# A nanobody against Ribonuclease 3

The target was Ribonuclease 3 from Chloroflexota.

Target sequence: MMKHSDSQLRRIERALGVDFADIGLLERALVHDSFLAEFPGVFEESNERLEFLGDSVLDLVVAEELTRRYPGRPEGALTQMRASLVDKVALAGVGRRLGLGEWLVMGKGETEIGGAERESNLANAFEALLGALFLDGGYEAAREFSLCVMRDELDVVADMESPPRHPKSLLHEAAMERGFPPPEYEEVERLGSDHAPTFVAQAILNGRPMGRGEGGSKQAAEAEAAREALQALQ

Starting nanobody, numbered sequentially: EVKLVESGGGLVQPGGSLRLSCAASGFTFPPSVLGWYRQTPGKQRDLVADISVVGFTKYGDSVKGRFTISRDNTKNTVYLQMNSLKPEDTAVYYCAAELILEEDETYWGQGTQVTVSS

A model of the two together, with the target as the first chain:
Amino acid sequence: MMKHSDSQLRRIERALGVDFADIGLLERALVHDSFLAEFPGVFEESNERLEFLGDSVLDLVVAEELTRRYPGRPEGALTQMRASLVDKVALAGVGRRLGLGEWLVMGKGETEIGGAERESNLANAFEALLGALFLDGGYEAAREFSLCVMRDELDVVADMESPPRHPKSLLHEAAMERGFPPPEYEEVERLGSDHAPTFVAQAILNGRPMGRGEGGSKQAAEAEAAREALQALQ
Amino acid sequence: EVKLVESGGGLVQPGGSLRLSCAASGFTFPPSVLGWYRQTPGKQRDLVADISVVGFTKYGDSVKGRFTISRDNTKNTVYLQMNSLKPEDTAVYYCAAELILEEDETYWGQGTQVTVSS
């Protein structure tokens, strides 16, 4: 029987850098369903309900952080970025790096077939841990932990290859990365006839003109101005 | 077999710097905590610094602000950057690894001597 002692739970707590008011939540987050099957009556439930809650908490934490970091990226790109961060393989990688497999409370059968290293068990335990943190310390506790342990994954996702994106969105991202205010756009000329005008726009970054563009619409001219500004920032 | 291999100790003048490293091998799971302790003759081993698998650090009061611990989980190696060294930092420095499942068992390196003197 591999139930953790109170001393072991406090060491796990220290290893994770967290502080549970209700240590029973940490304990439950580590209980695989196979343990209940082999040792009925030891725990009232497995980590499955905590996993259910933690899945939603993690989605929110990641969505909030991506929205904050990448205000210029379209919703579709943010959706793809979040999916890569919270898929089962990614979460199993986080759980493996944390050593969660050592701490899982599993039945002997599950242990013998490599349950401590199984991707689904590791990913589920990580989500259950987030659910436990949320119940114990609220959103901010779960958020702080998630961002800490997923730092590397969050840093790498910025390099994710994506479909061609609107130049204004890319310039917005570039401005935020440099600590600048959002880009502004000004119409500086309008050429041609009223029914076939050519618009000329200028992209202003941190108070300075950085790009100029023409197009058959204000949006097209601004997109071209953003493209030129991006080139100037290289 | 679990092994902890230390390097980087030596003799240095007051105000100088040293960087200790410790390579941990033979562990099935990443050690929950890697750290450095030091011992002077006739005294107990004192925590210098430790770092959890998630990167949270703890420092002894006398070294805070001067020493920096870090770990490289891909190489399973822990480092101690020691700056502004003082004669009272003279000790044998031990690498330590903690596993949770083995009843508070700590694995120790052989120790490396750090001597700070003019």
């Amino acid at each position: 029987m591999m139930k953790h002692s109170d001393s072991q739970l406090r060491r796990i707590e220290r290893a994770l850098g967290v502080d549970f008011a209700d240590i029973g939540l940490l304990e439950r987050a580590l209980v695989h369903d196979s343990f209940l099957a082999e040792f009925p009556g030891v725990f009232e439930e497995s980590n499955e309900r905590l996993e259910f809650l933690g899945d939603s908490v993690l989605d929110l934490v990641v969505a909030e952080e991506l929205t904050r970091r990448y205000p210029g990226r379209p919703e579709g790109a943010l959706t793809q970025m979040r999916a890569s961060l919270v898929d089962k393989v990614a979460l199993a990688g986080v759980g493996r790096r944390l050593g969660l497999g050592e701490w899982l409370v599993m039945g002997k059968g599950e242990t013998e077939i490599g349950g401590a290293e199984r991707e689904s068990n590791l990913a589920n335990a990580f989500e259950a841990l987030l659910g436990a943190l949320f119940l114990d310390g609220g959103y901010e506790a779960a958020r702080e932990f998630s961002l800490c342990v997923m730092r590397d994954e969050l840093d790498v996702v910025a390099d994710m290859e994506s479909p061609p994106r609107h130049p204004k969105s890319l310039l917005h991202e570039a401005a935020m990365e440099r600590g600048f205010p959002p880009p502004e756009y000004e119409e500086v000329e309008r050429l041609g006839s009223d029914h076939a005008p050519t618009f000329v726009a200028q992209a202003i970054l941190n108070g300075r003109p950085m790009g100029r563009g023409e197009g058959g619409s204000k949006q097209a001219a601004e997109a071209e101005a953003a493209r030129e500004a991006l080139q100037a920032l290289q | 077999e679990v092994k902890l291999v230390e390097s980087g100790g030596g003799l240095v003048q007051p105000g100088g710097s040293l960087r200790l490293s410790c390579a941990a091998s033979g562990f099935t799971f990443p050690p929950s905590v890697l750290g450095w302790y030091r011992q002077t003759p006739g005294k107990q081993r004192d925590l210098v610094a430790d770092i959890s698998v998630v990167g949270f650090t703890k420092y002894g009061d006398s070294v805070k602000g001067r020493f920096t611990i870090s770990r490289d989980n891909t190489k399973n190696t822990v480092y101690l950057q020691m700056n502004s060294l003082k004669p009272e930092d003279t000790a044998v420095y031990y690498c330590a690894a903690e596993l949770i499942l083995e009843e508070d068992e700590t694995y120790w390196g052989q120790g490396t001597q750090v001597t700070v003197s003019s």

All structures and outcomes described here were computed, not measured.

## CDR3 and target Arg11 and Glu102

The first substitution, I100V, shortened a CDR3 side chain that lay against target Arg11, Ile12, Ala15 and Trp103. The predicted outcome for binding was a gain, and this variant became the parent sequence. Val100 lost the Ala15 contact but kept the others and formed a backbone hydrogen bond to Arg11, while binder Leu101 gained one to target Glu102. Removing one carbon probably let the loop settle closer.

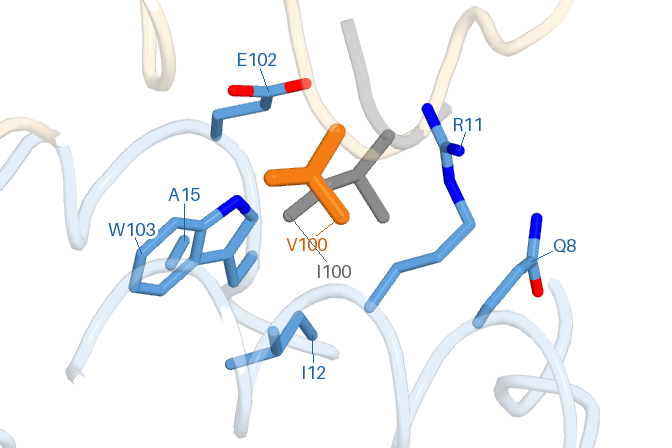
I100V, with the old side chain gray, the new one orange, and target residues including Arg11, Ile12 and Trp103 blue. In every panel, a dashed line is a polar contact in that particular model; a bond that most other predictions lack is treated as absent in the text.

L99H changed the neighbouring leucine, which only grazed target Arg11 and Glu102. The variant was predicted to be less able to bind than its parent and was set aside. It yielded no reliable model of the complex, so the cause remained unclear.

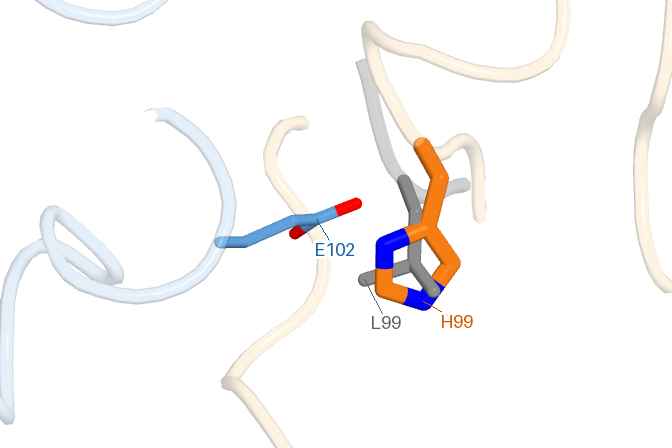
L99H beside target Glu102.

## CDR1 and target Gly101, Glu102 and Ala116

F29H replaced a CDR1 ring that rested on target Gly101, Glu102 and Ala116. The modelled complex weakened greatly, and the binder could not be placed with confidence. Histidine, smaller and more polar, may have covered this patch poorly.

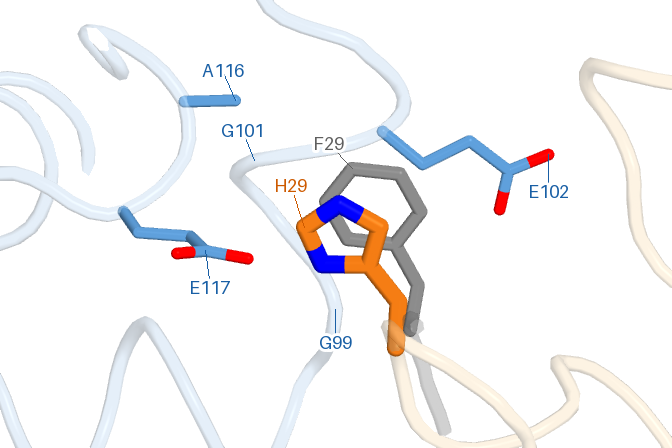
F29H laid onto the parent's pose, near target Gly101, Glu102 and Ala116.

F29Y instead added a hydroxyl to the same ring. The predicted interaction suffered, and Phe29 stayed. Tyr29 touched only target Glu102, binder Pro30 left target Arg97 and Gly99, and binder Leu101 lost its backbone hydrogen bond. Binder Asp50 and Glu98 gained salt bridges to target Arg14, suggesting a shift that cost more than it returned.

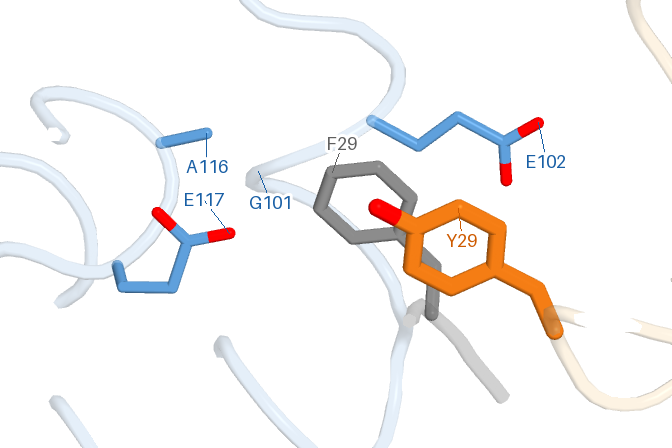
F29Y with target Gly101, Glu102, Ala116 and Glu117.

## CDR3 positions 98 to 100

L99R put a positive charge where leucine had brushed target Arg11 and Glu102. In silico, affinity was essentially unaltered, so Leu99 was kept. Arg99 formed a salt bridge with Glu102 and binder Phe29 touched more of the target, but binder Pro30, Ser52 and Leu101 lost contacts. The gains and losses plausibly cancelled.

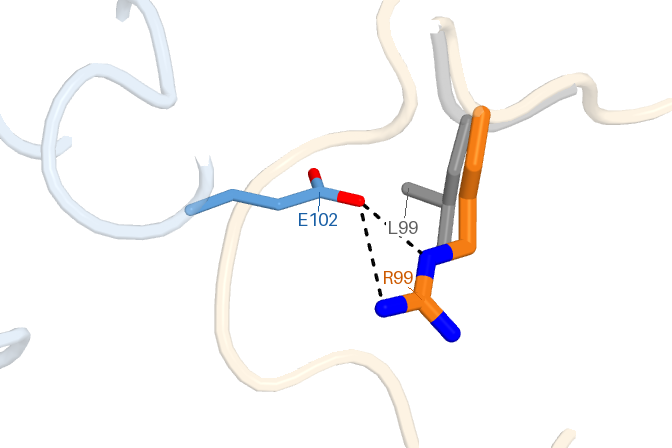
L99R beside target Glu102.

E98W put a large aromatic group in place of a glutamate that scarcely reached target Arg11. The variant was expected to bind far less tightly than the parent sequence and was dropped. No dependable pose emerged. Added bulk or the loss of a negative charge near the arginine could have been responsible.

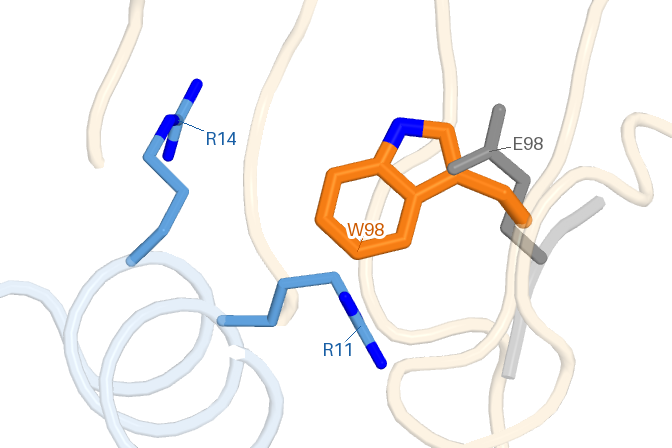
E98W with target Arg11 and Arg14.

V100E introduced an acid where valine nestled against target Arg11, Ile12 and Trp103. The computed result was a large loss of binding, with no well-defined complex. Even with an arginine nearby, stripping water from a carboxylate beside isoleucine and tryptophan was probably too costly.

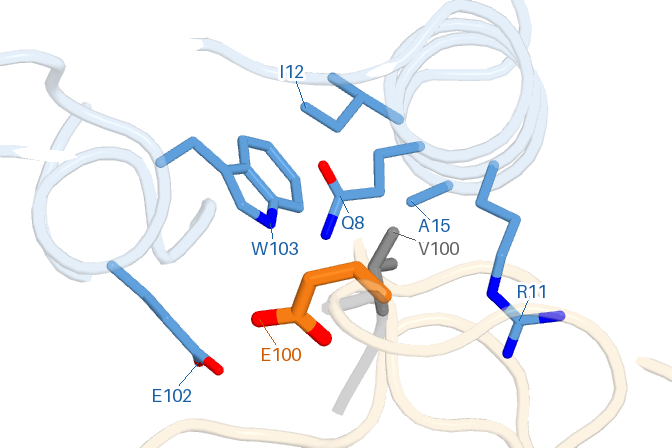
V100E with target Arg11, Ile12 and Trp103.

V100R placed the opposite charge among those same residues. It was predicted to leave the binder much less able to bind, and Val100 remained. The pose was again uncertain. Taken together, the two charged variants suggested a preference for a compact, nonpolar side chain.

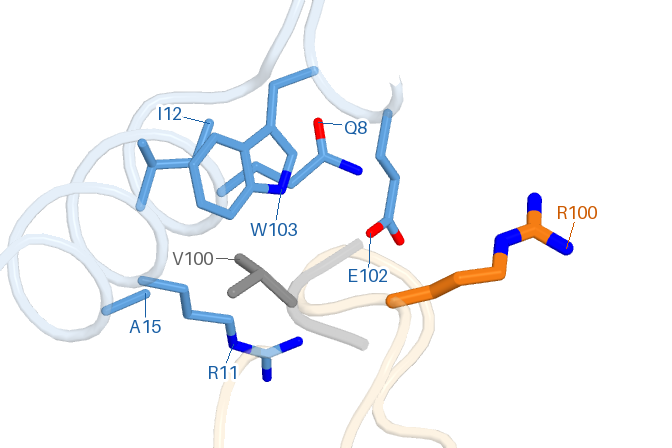
V100R with target Arg11, Ile12 and Trp103.

## Hydrophobic contacts across the CDRs

V54Y enlarged a CDR2 residue that sat against target Leu16 and Val149. With this substitution the predicted complex weakened sharply, and valine was retained. No trustworthy contacts could be read, but the ring may have been too large for the space.

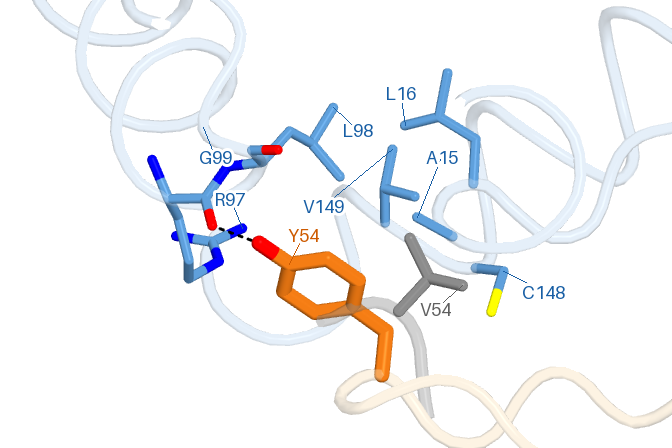
V54Y with target Leu16, Leu98 and Val149.

V100Y brought a ring into the CDR3 contact with target Arg11, Ile12 and Trp103. The modelled interaction suffered badly and had no settled geometry, so the parent stood. Since even isoleucine had fared worse than valine, limited room was a likely explanation.

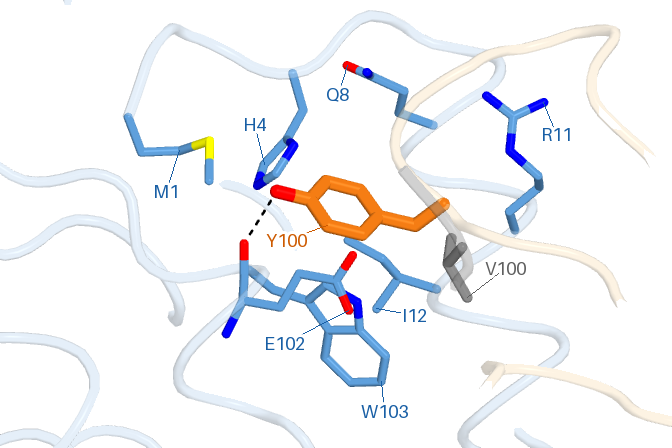
V100Y with target Gln8, Arg11, Ile12 and Trp103.

F29I exchanged the CDR1 ring on target Gly101, Glu102 and Ala116 for a branched aliphatic chain. Computed affinity fell steeply, the placement became unreliable, and Phe29 was kept. Hydrophobicity alone seemed insufficient: a flat ring can lie across a glycine in a way that isoleucine cannot.

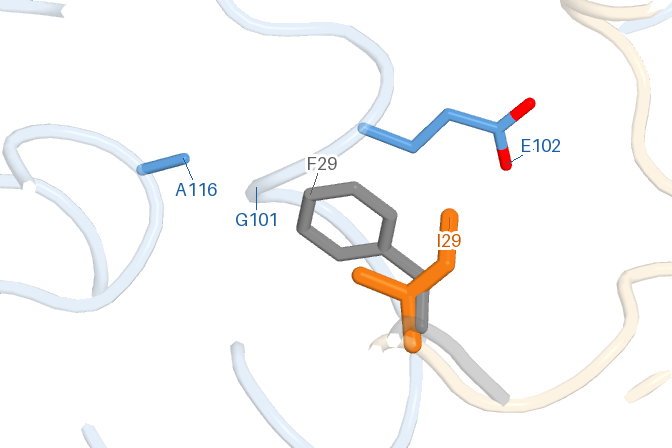
F29I laid onto the parent's pose, near target Gly101, Glu102 and Ala116.

V53F enlarged the CDR2 valine that touched target Leu98. The variant was predicted to bind much less tightly and was not carried forward. It gave no convincing pose, but as both side chains are nonpolar, crowding was the simplest inference.

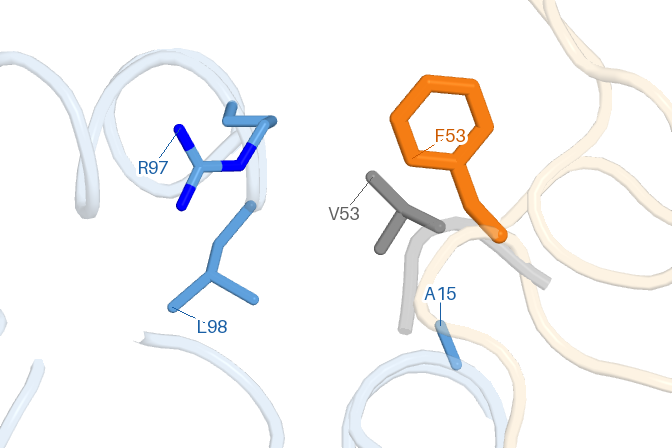
V53F with target Ala15, Arg97 and Leu98.

## CDR1, CDR2 and the target surface around Ala15

V33F made the same exchange in CDR1, at a valine with no consistent target contact. Against the parent sequence, the predicted outcome was a gain, and V33F+I100V became the new parent. Phe33 reached target Arg14 and Ala15. Salt bridges formed from binder Asp50 to target Arg14 and from binder Glu98 to target Arg11, and binder Val100 met target Gln8. The ring apparently filled a gap and steadied the contacts along this helix.

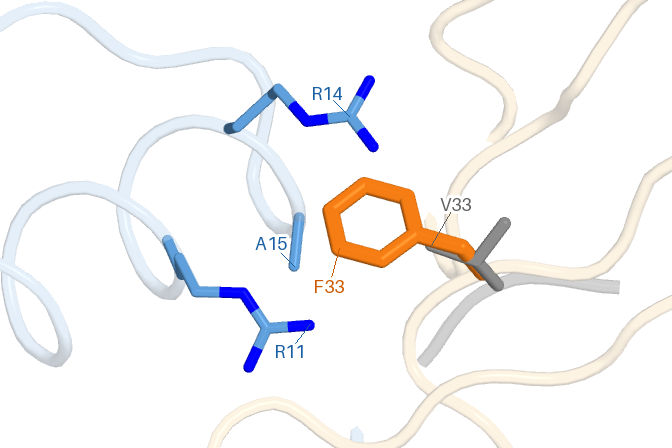
V33F with target Arg11, Arg14 and Ala15.

F29Y was then made in this parent, where Phe29 still rested on target Gly101, Glu102 and Ala116. The variant was expected to bind about equally well and was not adopted. This time Tyr29 preserved the ring's contacts. The two parents differed only at position 33, so Phe33 probably held the binder firmly enough to accommodate the hydroxyl.

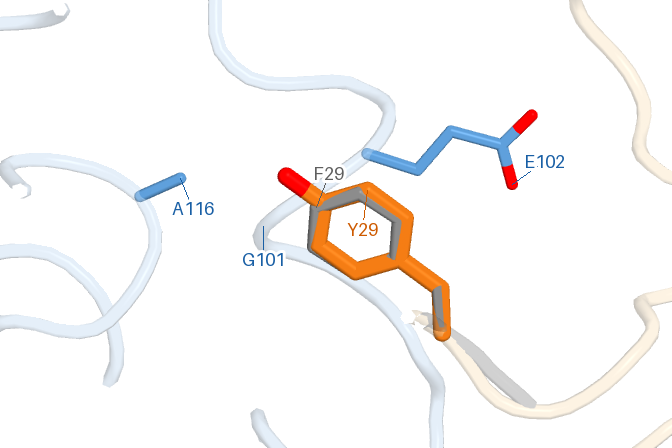
F29Y with target Gly101, Glu102 and Ala116.

V54G removed the CDR2 side chain that contacted target Leu16 and Val149. The modelled complex stayed about as strong, and Val54 remained. Gly54 made a backbone-to-backbone hydrogen bond with target Ala15, which binder Val53 now also touched, while CDR3 lost contacts with target Gln8 and Glu102. A closer approach by CDR2 may have offset those losses.

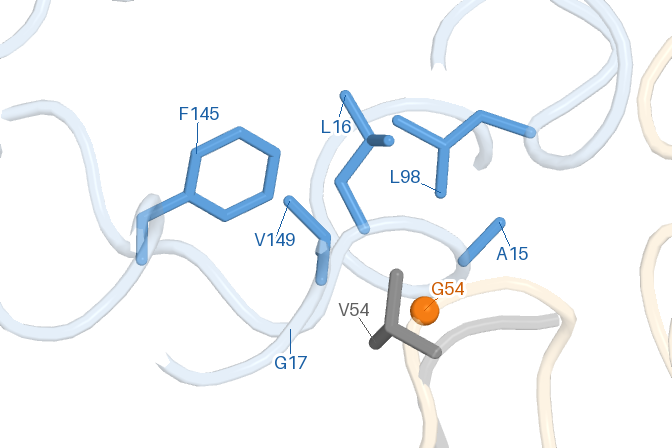
V54G with target Ala15, Leu16 and Val149.

F33D replaced the ring on target Arg14 and Ala15 with a short acid. The predicted interaction suffered severely, so Phe33 stayed. Asp33 found no lasting partner, binder Asp50 lost its salt bridge to Arg14, and binder Ser52 lost its hydrogen bond and packing with Ala15. Besides leaving a gap, the new charge may have disturbed these polar contacts.

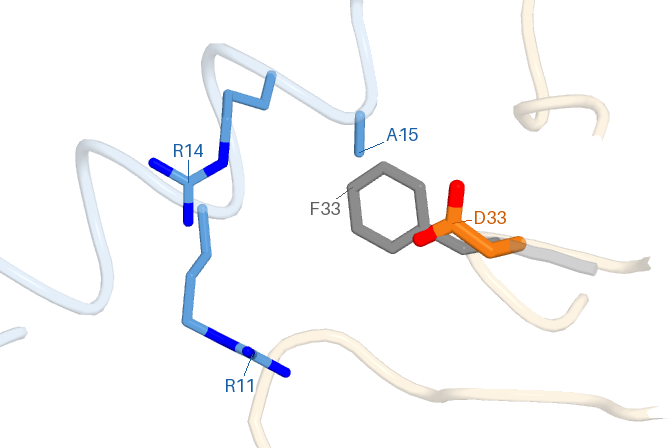
F33D with target Arg11, Arg14 and Ala15.

F56V trimmed a CDR2 ring that lay against target Gly17. In silico, affinity rose, and the substitution was kept. Val56 only skimmed target Arg14 and Gly17, and binder Asn73 lost its contact with target Arg97. These contacts did not explain the gain.

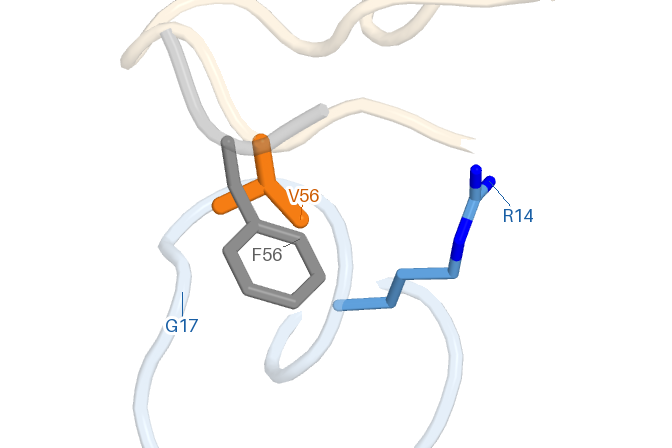
F56V with target Arg14 and Gly17.

## The interface as a whole

The best design was V33F+F56V+I100V. It was predicted to bind far better than the starting nanobody, and its interface was modelled with confidence.

Final sequence: EVKLVESGGGLVQPGGSLRLSCAASGFTFPPSFLGWYRQTPGKQRDLVADISVVGVTKYGDSVKGRFTISRDNTKNTVYLQMNSLKPEDTAVYYCAAELVLEEDETYWGQGTQVTVSS

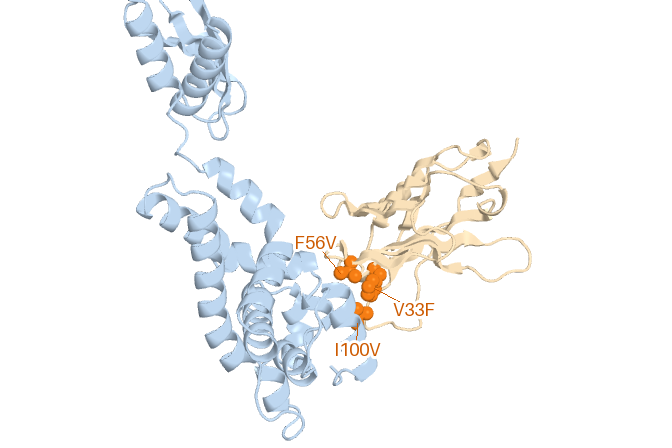
The final complex, with the target pale blue, the binder pale orange and the substituted side chains as orange spheres.

The predictions favored a binder that matched side-chain size to each patch of the target. Position 100 did best with a compact, nonpolar valine against target Arg11, Ile12 and Trp103, alongside CDR3 backbone hydrogen bonds to Arg11 and Glu102. Position 29 favored phenylalanine over target Gly101, Glu102 and Ala116, with tyrosine matching it only once Phe33 was present. Phe33 covered target Arg14 and Ala15, supported by binder Asp50 and Glu98 pairing with target Arg14 and Arg11, respectively.

In CDR2, the predictions favored small residues: valine at 53 and 56, and valine or glycine at 54. They argued against large rings at 53, 54, 98 and 100, either charge at 100, aspartate at 33, histidine at 29 or 99, and isoleucine at 29. Added bulk helped only at position 33, where the original side chain had no steady hold on the target.